Designing a helical minibinder against TolA

This site on the cell envelope biogenesis protein TolA from Sphingomonadaceae posed a mixed chemical problem. Nonpolar side chains lay among exposed backbone groups, arginines and lysines, spread over strands, loops and helices. A binder on such a surface has to cover greasy patches while compensating any polar groups that it cuts off from water.

Target sequence: MSRLKVFRTSIGFHDAYVAAPSRKAALKAWGTGTDLFARGAAEQVTEEAAMTEPLAHPGKVFKRSRGSAEDHLAAAAPIAKNGRARPSPRAKAKAIPRPSRESLSRAEEERDACRQSLDAEIAALEKERASLDRSIARQRATARRTVETLERAVKKERDTYDKAMEKWRSA

Starting binder, 63 residues: SSREEERQRLLREYALRMDTDYVFYESLEKKIASGEASEEDRAEAKELAEDYATFQEIYNQLR

Folding the sequences together gives this model.
């Protein structure tokens, strides 16, 4: 039985926490097949205070706010490269052209698919190795028992022969 | 500088948040396109699109 762990990833302005037995189970609970751990977006949580609620409800996703859009915009203004200090009204979801992510996404998907395939292949080989190890152990145990039986038979025949020789000599 | 180091850290953080939001947004949009999306799924997809736009604005201010 696998021990439960707690994982988190970002979703919008929230952190999504889930208690699950594995990283794969956490990804499924979040609703993605993408390996967010490999991308650095998801991580295991070790802070006990953050773990209590998720551990009480395995598999359930708990979203916790990390601040509003306005809070994030205000926090970034003093650090902005161009020296801009004034907060803007929150941007509407209107089209500002962004670089296409298509090529990067295809590369990420290919990497993820390949990693998954290789991991499955290795797991299958490890299972086969374990099966062979068990077969070898069984054969060794059988060989030990067979040899022990033959050693006892040799001892019996040696004793019999020694007794016969003793009688012959005293005769 | 310390300020420049913090700016670079935030750039990486918000770029990662945008990439992560896109992962979840694409998953929801596929459900919407297939007719399998709940009303909650549609609301979440709208919220993610708005959050993404905000993260992009922050990224552009920091860049």
């Amino acid at each position: 039985m696998s021990r439960l762990k707690v994982f988190r990833t970002s979703i919008g302005f929230h952190d999504a926490y889930v208690a699950a037995p594995s990283r794969k189970a956490a990804l499924k609970a979040w609703g993605t097949g993408t390996d967010l751990f490999a991308r650095g977006a998801a991580e295991q949580v070790t802070e006990e205070a953050a773990m209590t609620e998720p551990l009480a409800h395995p598999g359930k996703v708990f979203k916790r706010s990390r601040g509003s859009a306005e809070d994030h915009l205000a926090a970034a203004a003093p650090i902005a490269k161009n020296g801009r200090a004034r907060p803007s009204p929150r941007a509407k979801a209107k089209a500002i052209p962004r670089p296409s992510r298509e090529s990067l996404s295809r590369a990420e998907e290919e990497r993820d698919a390949c990693r998954q395939s290789l991991d499955a292949e290795i797991a299958a080989l490890e299972k086969e190795r374990a099966s062979l190890d068990r077969s070898i152990a069984r054969q060794r145990a059988t060989a030990r028992r067979t040899v022990e039986t033959l050693e006892r038979a040799v001892k019996k025949e040696r004793d019999t022969y020694d007794k016969a020789m003793e009688k012959w000599r005293s005769a | 500088s310390s300020r420049e180091e913090e700016r670079q850290r935030l750039l990486r953080e918000y770029a990662l948040r945008m990439d992560t939001d896109y992962v979840f947004y694409e998953s929801l949009e596929k459900k919407i396109a297939s007719g399998e999306a709940s009303e909650e799924d549609r609301a979440e997809a709208k919220e993610l699109a708005e959050d993404y736009a905000t993260f992009q604005e922050i990224y552009n201010q920091l860049r």

Both the structures and the effects on binding were computed, and none of them has been checked by experiment. Each variant was made from the current lead, meaning the best design up to that point, and was compared with it. Replacements were always in the binder, and they were carried forward only where stated.

1. Tyr52Asp replaced a helix 2 tyrosine that lay against TolA's Arg98 and hydrogen-bonded to it. Predicted binding was essentially unchanged, so the starting design remained the current lead. The aspartate formed a salt bridge with the same arginine, which probably just compensated for the lost ring contact and hydrogen bond.

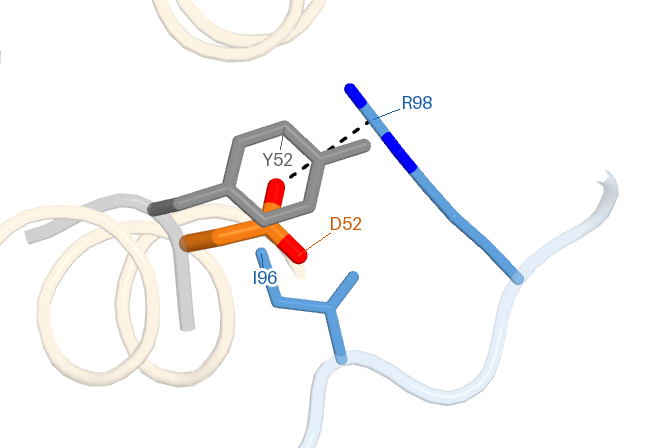
Tyr52Asp near TolA's Ile96 and Arg98, with the old side chain in gray, the new one in orange and target residues in blue. The close-ups each come from a single predicted structure, whose polar contacts are dashed; the text goes by what most predictions agree on, which may be fewer bonds.

2. Arg17Tyr changed a helix 1 arginine that sat near another positive charge, TolA's Arg66. The replacement was predicted to stabilize the complex, and the variant became the current lead. The tyrosine rested against TolA's Ser10 and Arg66. The likely benefit was twofold: charge repulsion disappeared, and a broad, neutral ring supplied a surface for the target's arginine to lie on.

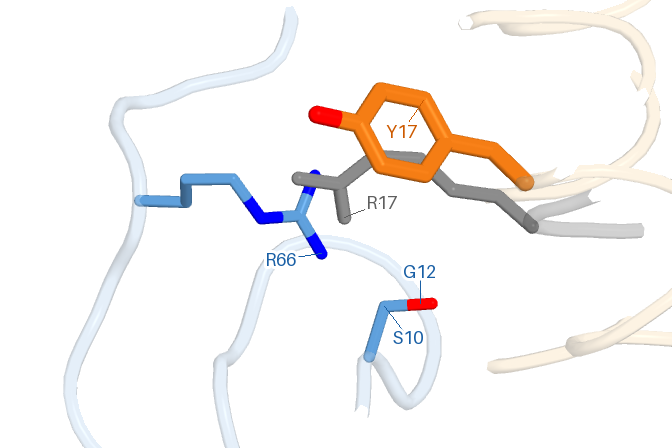
Arg17Tyr with TolA's Ser10, Gly12 and Arg66.

3. Glu6His + Arg7Leu altered neighbors in helix 1. The glutamate grazed TolA's Ile79, while the arginine lay against both Ile79 and the like-charged Lys81. This variant ranked far worse. It could not be placed reliably on the target, so there were no trustworthy contacts to explain the drop or to assign it to either replacement.

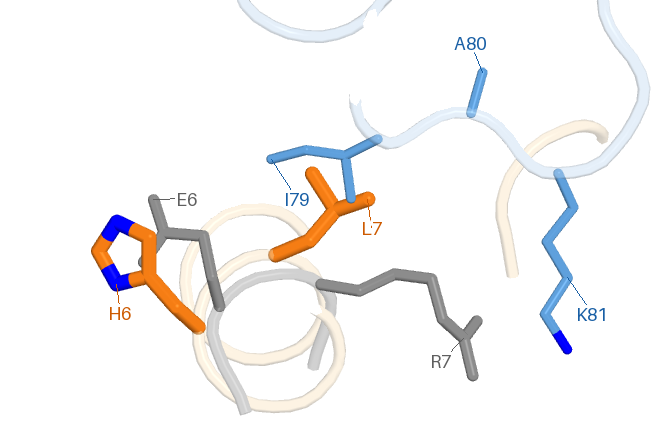
Glu6His + Arg7Leu laid onto the earlier design's pose, beside TolA's Ile79, Ala80 and Lys81.

4. Glu6Pro + Glu44Ala replaced the glutamate that grazed TolA's Ile79 and a helix 2 glutamate salt-bridged to TolA's Lys63. The variant ranked level with the current lead and was not kept. Neither new residue held a lasting contact with the target. The salt bridge may have been worth little, as is common when water competes for both charges.

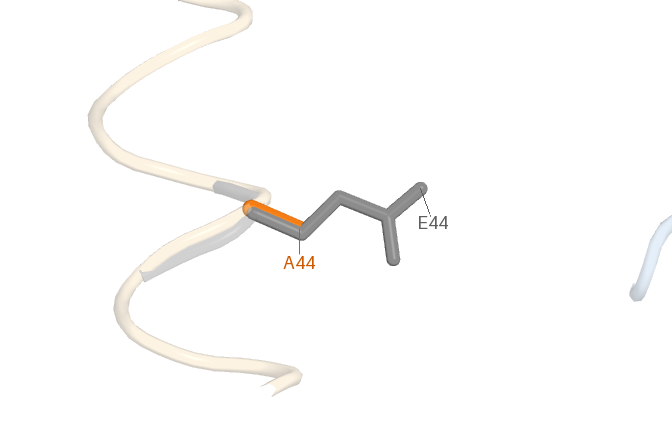
Glu44Ala, with the old binder laid onto the new pose and no target residue near enough to draw.

5. Leu16Tyr + Met18Asp changed two helix 1 residues: the leucine covered TolA's Gly40 and Ala41, and the methionine's backbone hydrogen-bonded to TolA's Arg98. Predicted binding was far weaker. The tyrosine hydrogen-bonded to the backbone of Gly40 and Ala41, and the aspartate kept the backbone bond to Arg98 while adding a salt bridge. However, binder Val23 lost contact with TolA's Thr34, and binder Phe24 with TolA's Thr9. The new polar bonds may have come at the expense of more valuable packing.

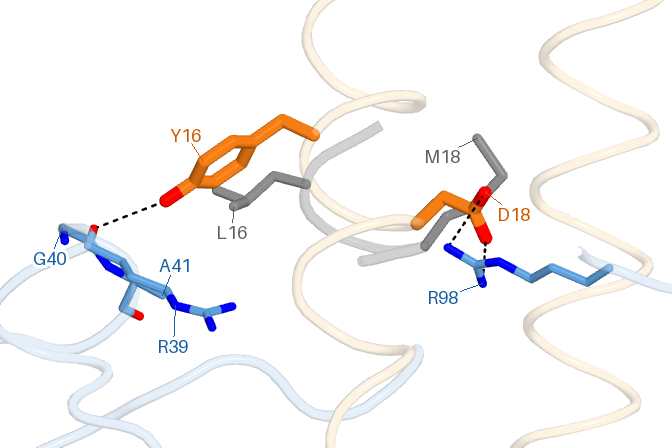
Leu16Tyr + Met18Asp with TolA's Arg39, Gly40, Ala41 and Arg98.

6. Arg7His + Met18Phe replaced the arginine lying on TolA's Ile79 and Lys81 and the methionine whose backbone bonded to TolA's Arg98. The modelled interface deteriorated. The histidine kept both partners without the charge repulsion, but the phenylalanine had no stable contact. Binder Thr20, Tyr22 and Tyr25 all gained interactions, so the contacts did not readily explain the result, although the lost backbone bond may have contributed.

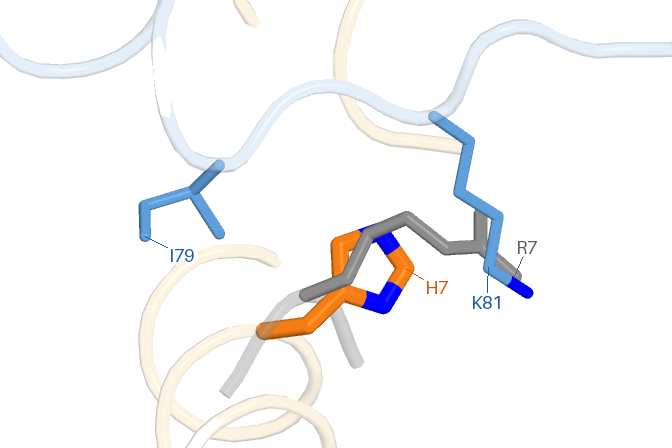
Arg7His beside TolA's Ile79 and Lys81.

7. Glu57Met replaced a helix 2 glutamate resting on TolA's Pro87. There was no appreciable change in predicted binding, and the current lead stood. The methionine leaned on TolA's Leu73 instead, apparently trading one modest contact for another.

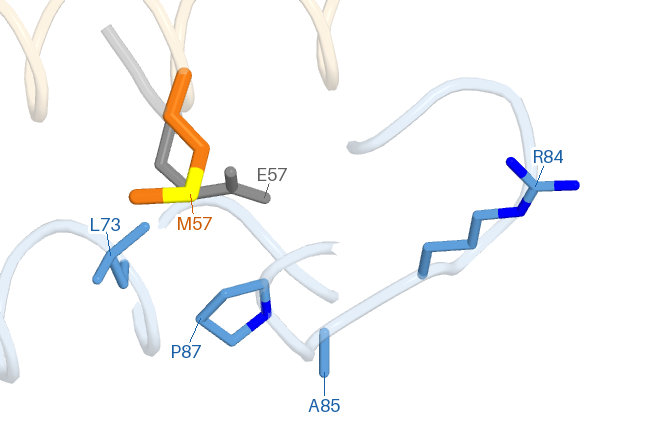
Glu57Met among TolA's Leu73, Arg84, Ala85 and Pro87.

8. Glu57Asp shortened that same glutamate beside TolA's Pro87 while preserving its charge. The variant ranked about the same as the current lead and was set aside. The aspartate only brushed TolA's Leu73 and Ser88. Together with the methionine result, this suggested that binder position 57 contributed little.

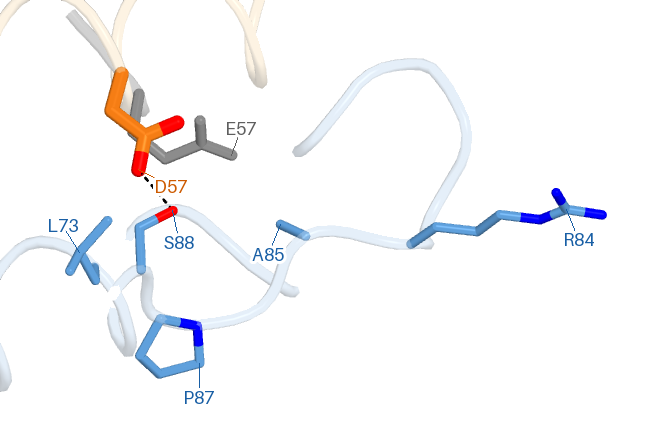
Glu57Asp near TolA's Leu73, Pro87 and Ser88.

9. Arg7Trp + Tyr52Lys changed the arginine against TolA's Ile79 and Lys81 and the tyrosine that, in the current lead, lay on TolA's Ile96 and Arg98. The variant was expected to be a weaker binder. The tryptophan retained only Ile79, and the lysine found no lasting partner. The binder also moved, bringing its Val23 onto TolA's Leu36 but breaking the backbone hydrogen bond between its Gln61 and TolA's Lys81. Either the bulky ring or a positive charge near Arg98 could have caused the movement.

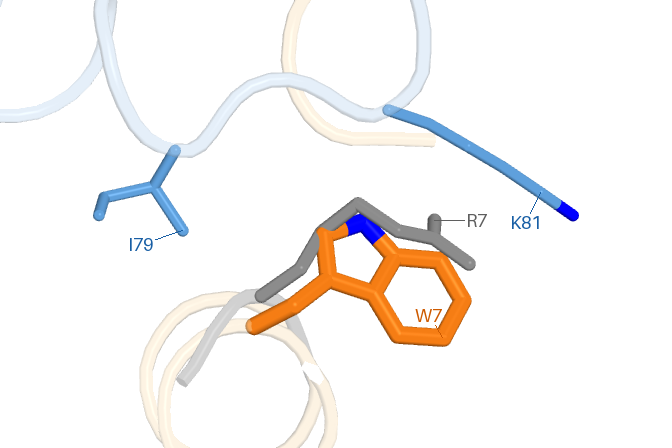
Arg7Trp near TolA's Ile79 and Lys81, with the old binder laid onto the new pose.

10. Leu16Phe + Tyr17Gln replaced the leucine over TolA's Gly40 and Ala41 and the tyrosine against TolA's Ser10 and Arg66. The pair was predicted to destabilize the complex. The phenylalanine kept the leucine's partners, the glutamine hydrogen-bonded to the tyrosine's, and binder Val23 and Glu57 picked up contacts. Possibly hydrogen bonds from a flexible glutamine were worth less than the ring's packing, or position 16 was poorly suited to a larger residue.

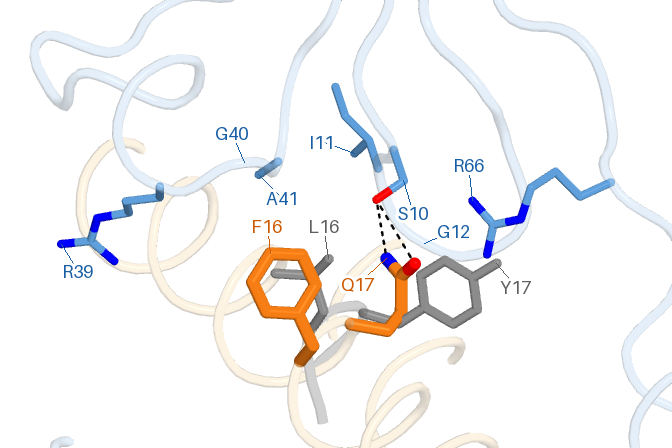
Leu16Phe + Tyr17Gln with TolA's Ser10, Gly40, Ala41 and Arg66.

11. Val23Ile + Ser27Asn enlarged two helix 1 residues, a valine touching TolA's Thr34 and a serine just within reach of TolA's Gly31. The modelled interface improved, making this the current lead. The isoleucine reached TolA's Arg39 as well as Thr34, and the asparagine hydrogen-bonded to the Gly31 backbone. Binder Thr20 left TolA's Ala41 to hydrogen-bond with the side chain and backbone of TolA's Ser10, while binder Arg3 settled against TolA's Ile79. A little extra reach probably tightened the fit, though neither replacement was tested alone.

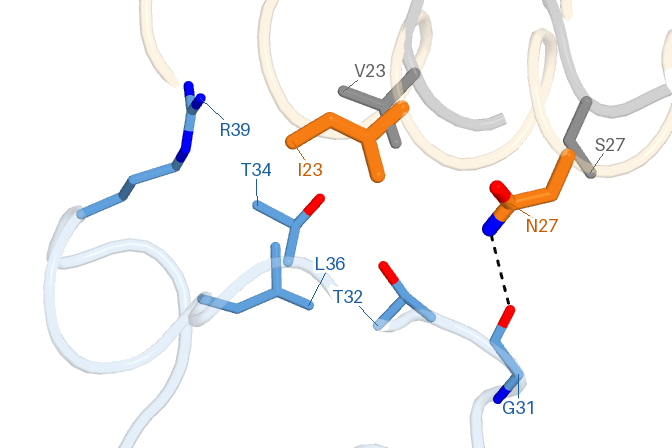
Val23Ile + Ser27Asn with TolA's Gly31, Thr32, Thr34, Leu36 and Arg39.

12. Arg3Lys + Leu62Phe changed both ends of the binder. The arginine hydrogen-bonded to the backbone of TolA's Pro78 and Ala80, and both old residues touched TolA's Ile79. Predicted binding was weaker. The phenylalanine spread across TolA's Ala76, Ile79 and Ala80, but the lysine merely skimmed Pro78, and binder Glu6 came away from Ile79. Lysine probably could not reproduce the way arginine's flat guanidinium group bridged backbone carbonyls.

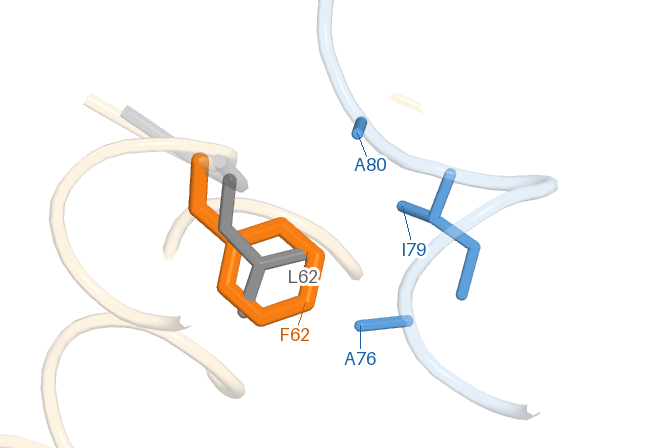
Leu62Phe beside TolA's Ala76, Ile79 and Ala80.

13. Arg7Lys + Phe24Met replaced the arginine on TolA's Ile79 and Lys81 and a helix 1 phenylalanine nestled among TolA's Thr9, Ile11, Trp30, Thr32 and Leu36. The variant ranked worse. The lysine kept only Ile79, and the methionine only Ile11 and Thr32. Although some contacts formed elsewhere, binder Thr20 lost its hydrogen bonds to TolA's Ser10. A slender, flexible side chain probably filled the phenylalanine's site less well, but the lysine may have shared the blame.

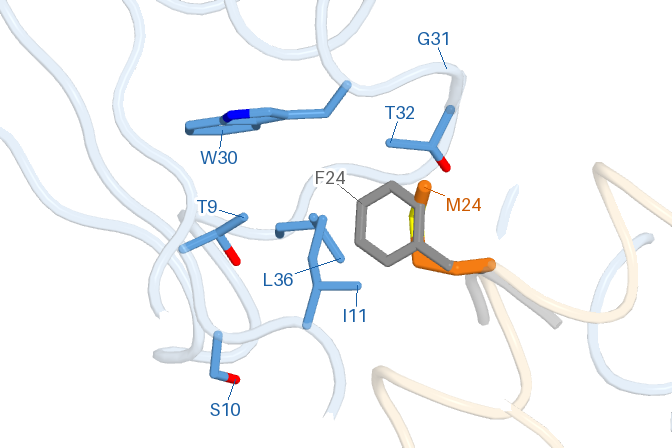
Phe24Met among TolA's Thr9, Ile11, Trp30, Thr32 and Leu36.

14. Asp51Met changed a helix 2 aspartate lying against the TolA loop residues Gly12 and Phe13. This replacement was predicted to destabilize the complex. The methionine touched the same residues, but binder Phe24 lost TolA's Thr9 and binder Leu48 lost TolA's Ile11. The longer side chain may have disturbed neighboring packing, outweighing any benefit from being more hydrophobic.

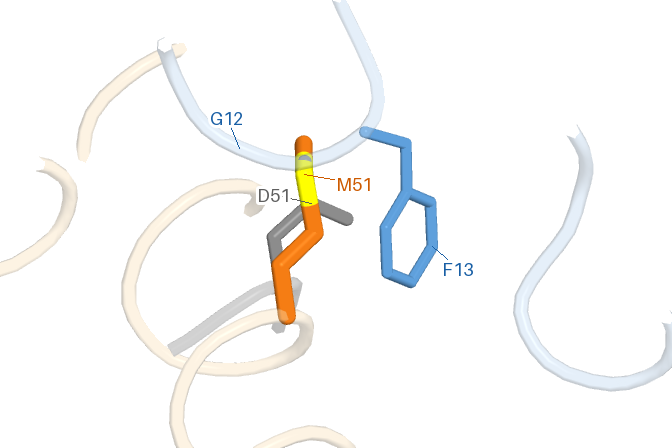
Asp51Met against TolA's Gly12 and Phe13.

15. Phe24Met + Leu62Tyr replaced the ring seated among TolA's Thr9, Ile11, Trp30, Thr32 and Leu36, along with the helix 2 leucine on TolA's Ile79. The result was expected to be a weaker binder. The methionine again reached only Ile11 and Thr32. The tyrosine added TolA's Ala76, and binder Ile23 and Asn27 gained contacts, but binder Arg3 and Arg7 both parted from Ile79. Losing the phenylalanine was again a plausible cause, as was crowding around Ile79.

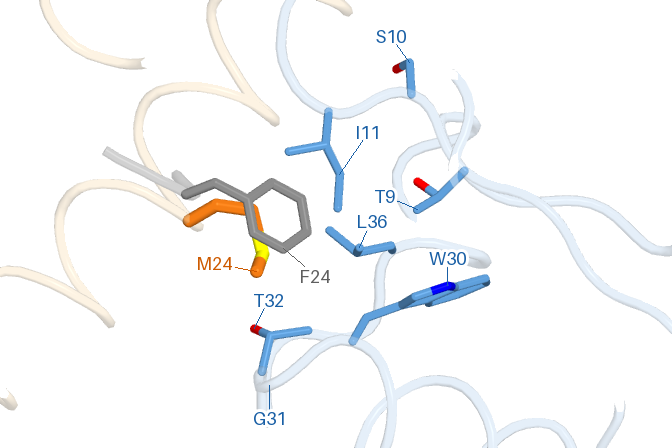
Phe24Met with TolA's Thr9, Ile11, Trp30, Thr32 and Leu36 around it.

16. Thr54Val exchanged a hydroxyl for a methyl on a helix 2 residue touching TolA's Phe13, Ala69 and Leu73. The modelled interface was neither better nor worse, so the threonine stayed. The valine had the same partners, suggesting that the small, branched shape mattered more than the hydroxyl.

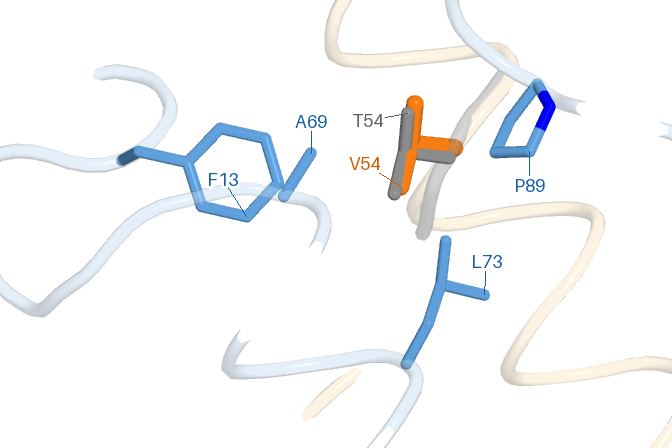
Thr54Val with TolA's Phe13, Ala69, Leu73 and Pro89.

17. Leu16Val + Glu50Arg shortened the leucine on TolA's Ala41 and reversed the charge of a helix 2 residue that grazed TolA's Ala93. Predicted binding was stronger, and both replacements passed into the current lead. The valine still touched Ala41, the arginine lightly met TolA's Ile96, and binder Ile23 gained TolA's Leu36. A smaller residue at position 16 may have let helix 1 seat better, but these small contact changes did not show which replacement helped.

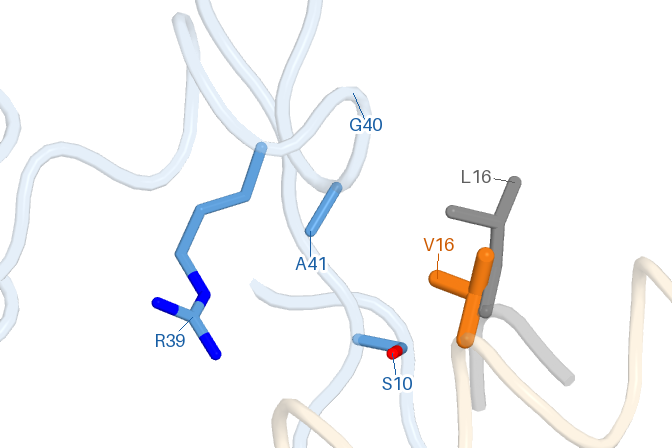
Leu16Val near TolA's Ser10, Arg39, Gly40 and Ala41.

18. Thr20Leu + Tyr52Val replaced the helix 1 threonine hydrogen-bonded to TolA's Ser10 and a tyrosine that by then had no consistent target partner. The modelled interface deteriorated sharply. The leucine touched TolA's Ser10, Leu36 and Ala41 without those hydrogen bonds, and the valine remained unengaged. The binder shifted, gaining a hydrogen bond from its Asp21 to TolA's Gly12 backbone while its Val16 lost Ala41 and its Ile23 lost Leu36. Putting bulk in place of a well-paired hydroxyl seemed the likelier cause, though it was not isolated.

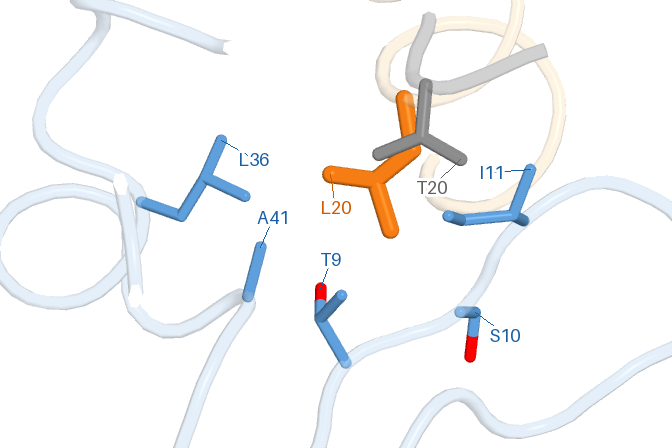
Thr20Leu among TolA's Thr9, Ser10, Ile11, Leu36 and Ala41.

19. Phe55Thr changed a helix 2 ring that covered TolA's Gly12 and Phe13. The variant ranked worse. The threonine scarcely reached Phe13, and new hydrogen bonds from binder Asp21 and Asp51 to that loop's backbone evidently did not make up the difference. Glycine leaves its backbone exposed, and a broad aromatic face probably covered it and the adjacent ring better.

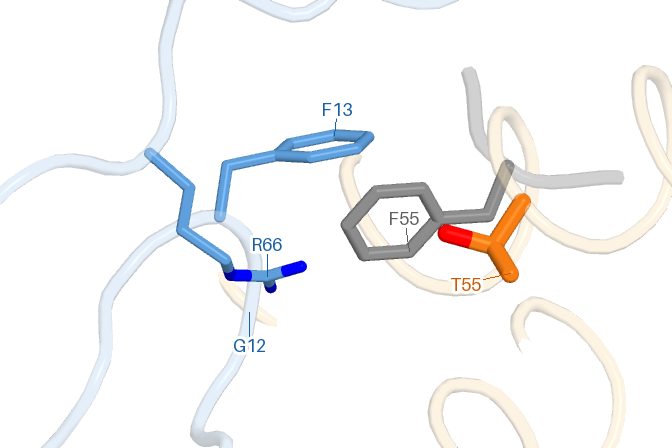
Phe55Thr beside TolA's Gly12, Phe13 and Arg66.

The best design overall was variant 17, which carried Leu16Val + Arg17Tyr + Val23Ile + Ser27Asn + Glu50Arg. It ranked far better than the starting binder, and its interface was predicted with confidence.

Final sequence: SSREEERQRLLREYAVYMDTDYIFYENLEKKIASGEASEEDRAEAKELARDYATFQEIYNQLR

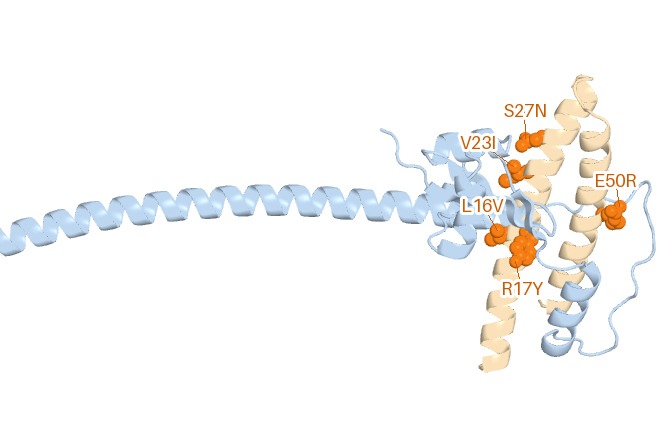
The whole final complex, with TolA in pale blue, the binder in pale orange and the side chains that differ from the start as orange spheres.

The predictions favored a binder that surrounded TolA's Thr9 to Phe13 segment with aromatic rings. Single replacements supported tyrosine over arginine at binder position 17, opposite TolA's Arg66, and phenylalanine over threonine at 55. Binder Phe24 also appeared to be an anchor, although it was only changed in pairs. Short polar residues suited the spaces between these rings: Thr20 to hydrogen-bond with TolA's Ser10, and Asp51 against the adjoining loop.

Along helix 1, the predictions favored modest adjustments in size, with Ile23 and Asn27 succeeding together, as did Val16 with helix 2's Arg50. Around TolA's Ile79, they favored keeping binder Arg3, Arg7 and Leu62, again on evidence from paired replacements. Binder position 54 accepted either small branched residue, and positions 44 and 57 seemed tolerant.

The modelled results argued against a positive charge facing TolA's Arg66, removing the anchoring rings, and adding bulk at binder positions 16, 20, 51 or 62. Extra hydrogen bonds or salt bridges were no assurance of stronger predicted binding, particularly when existing packing was lost along the way.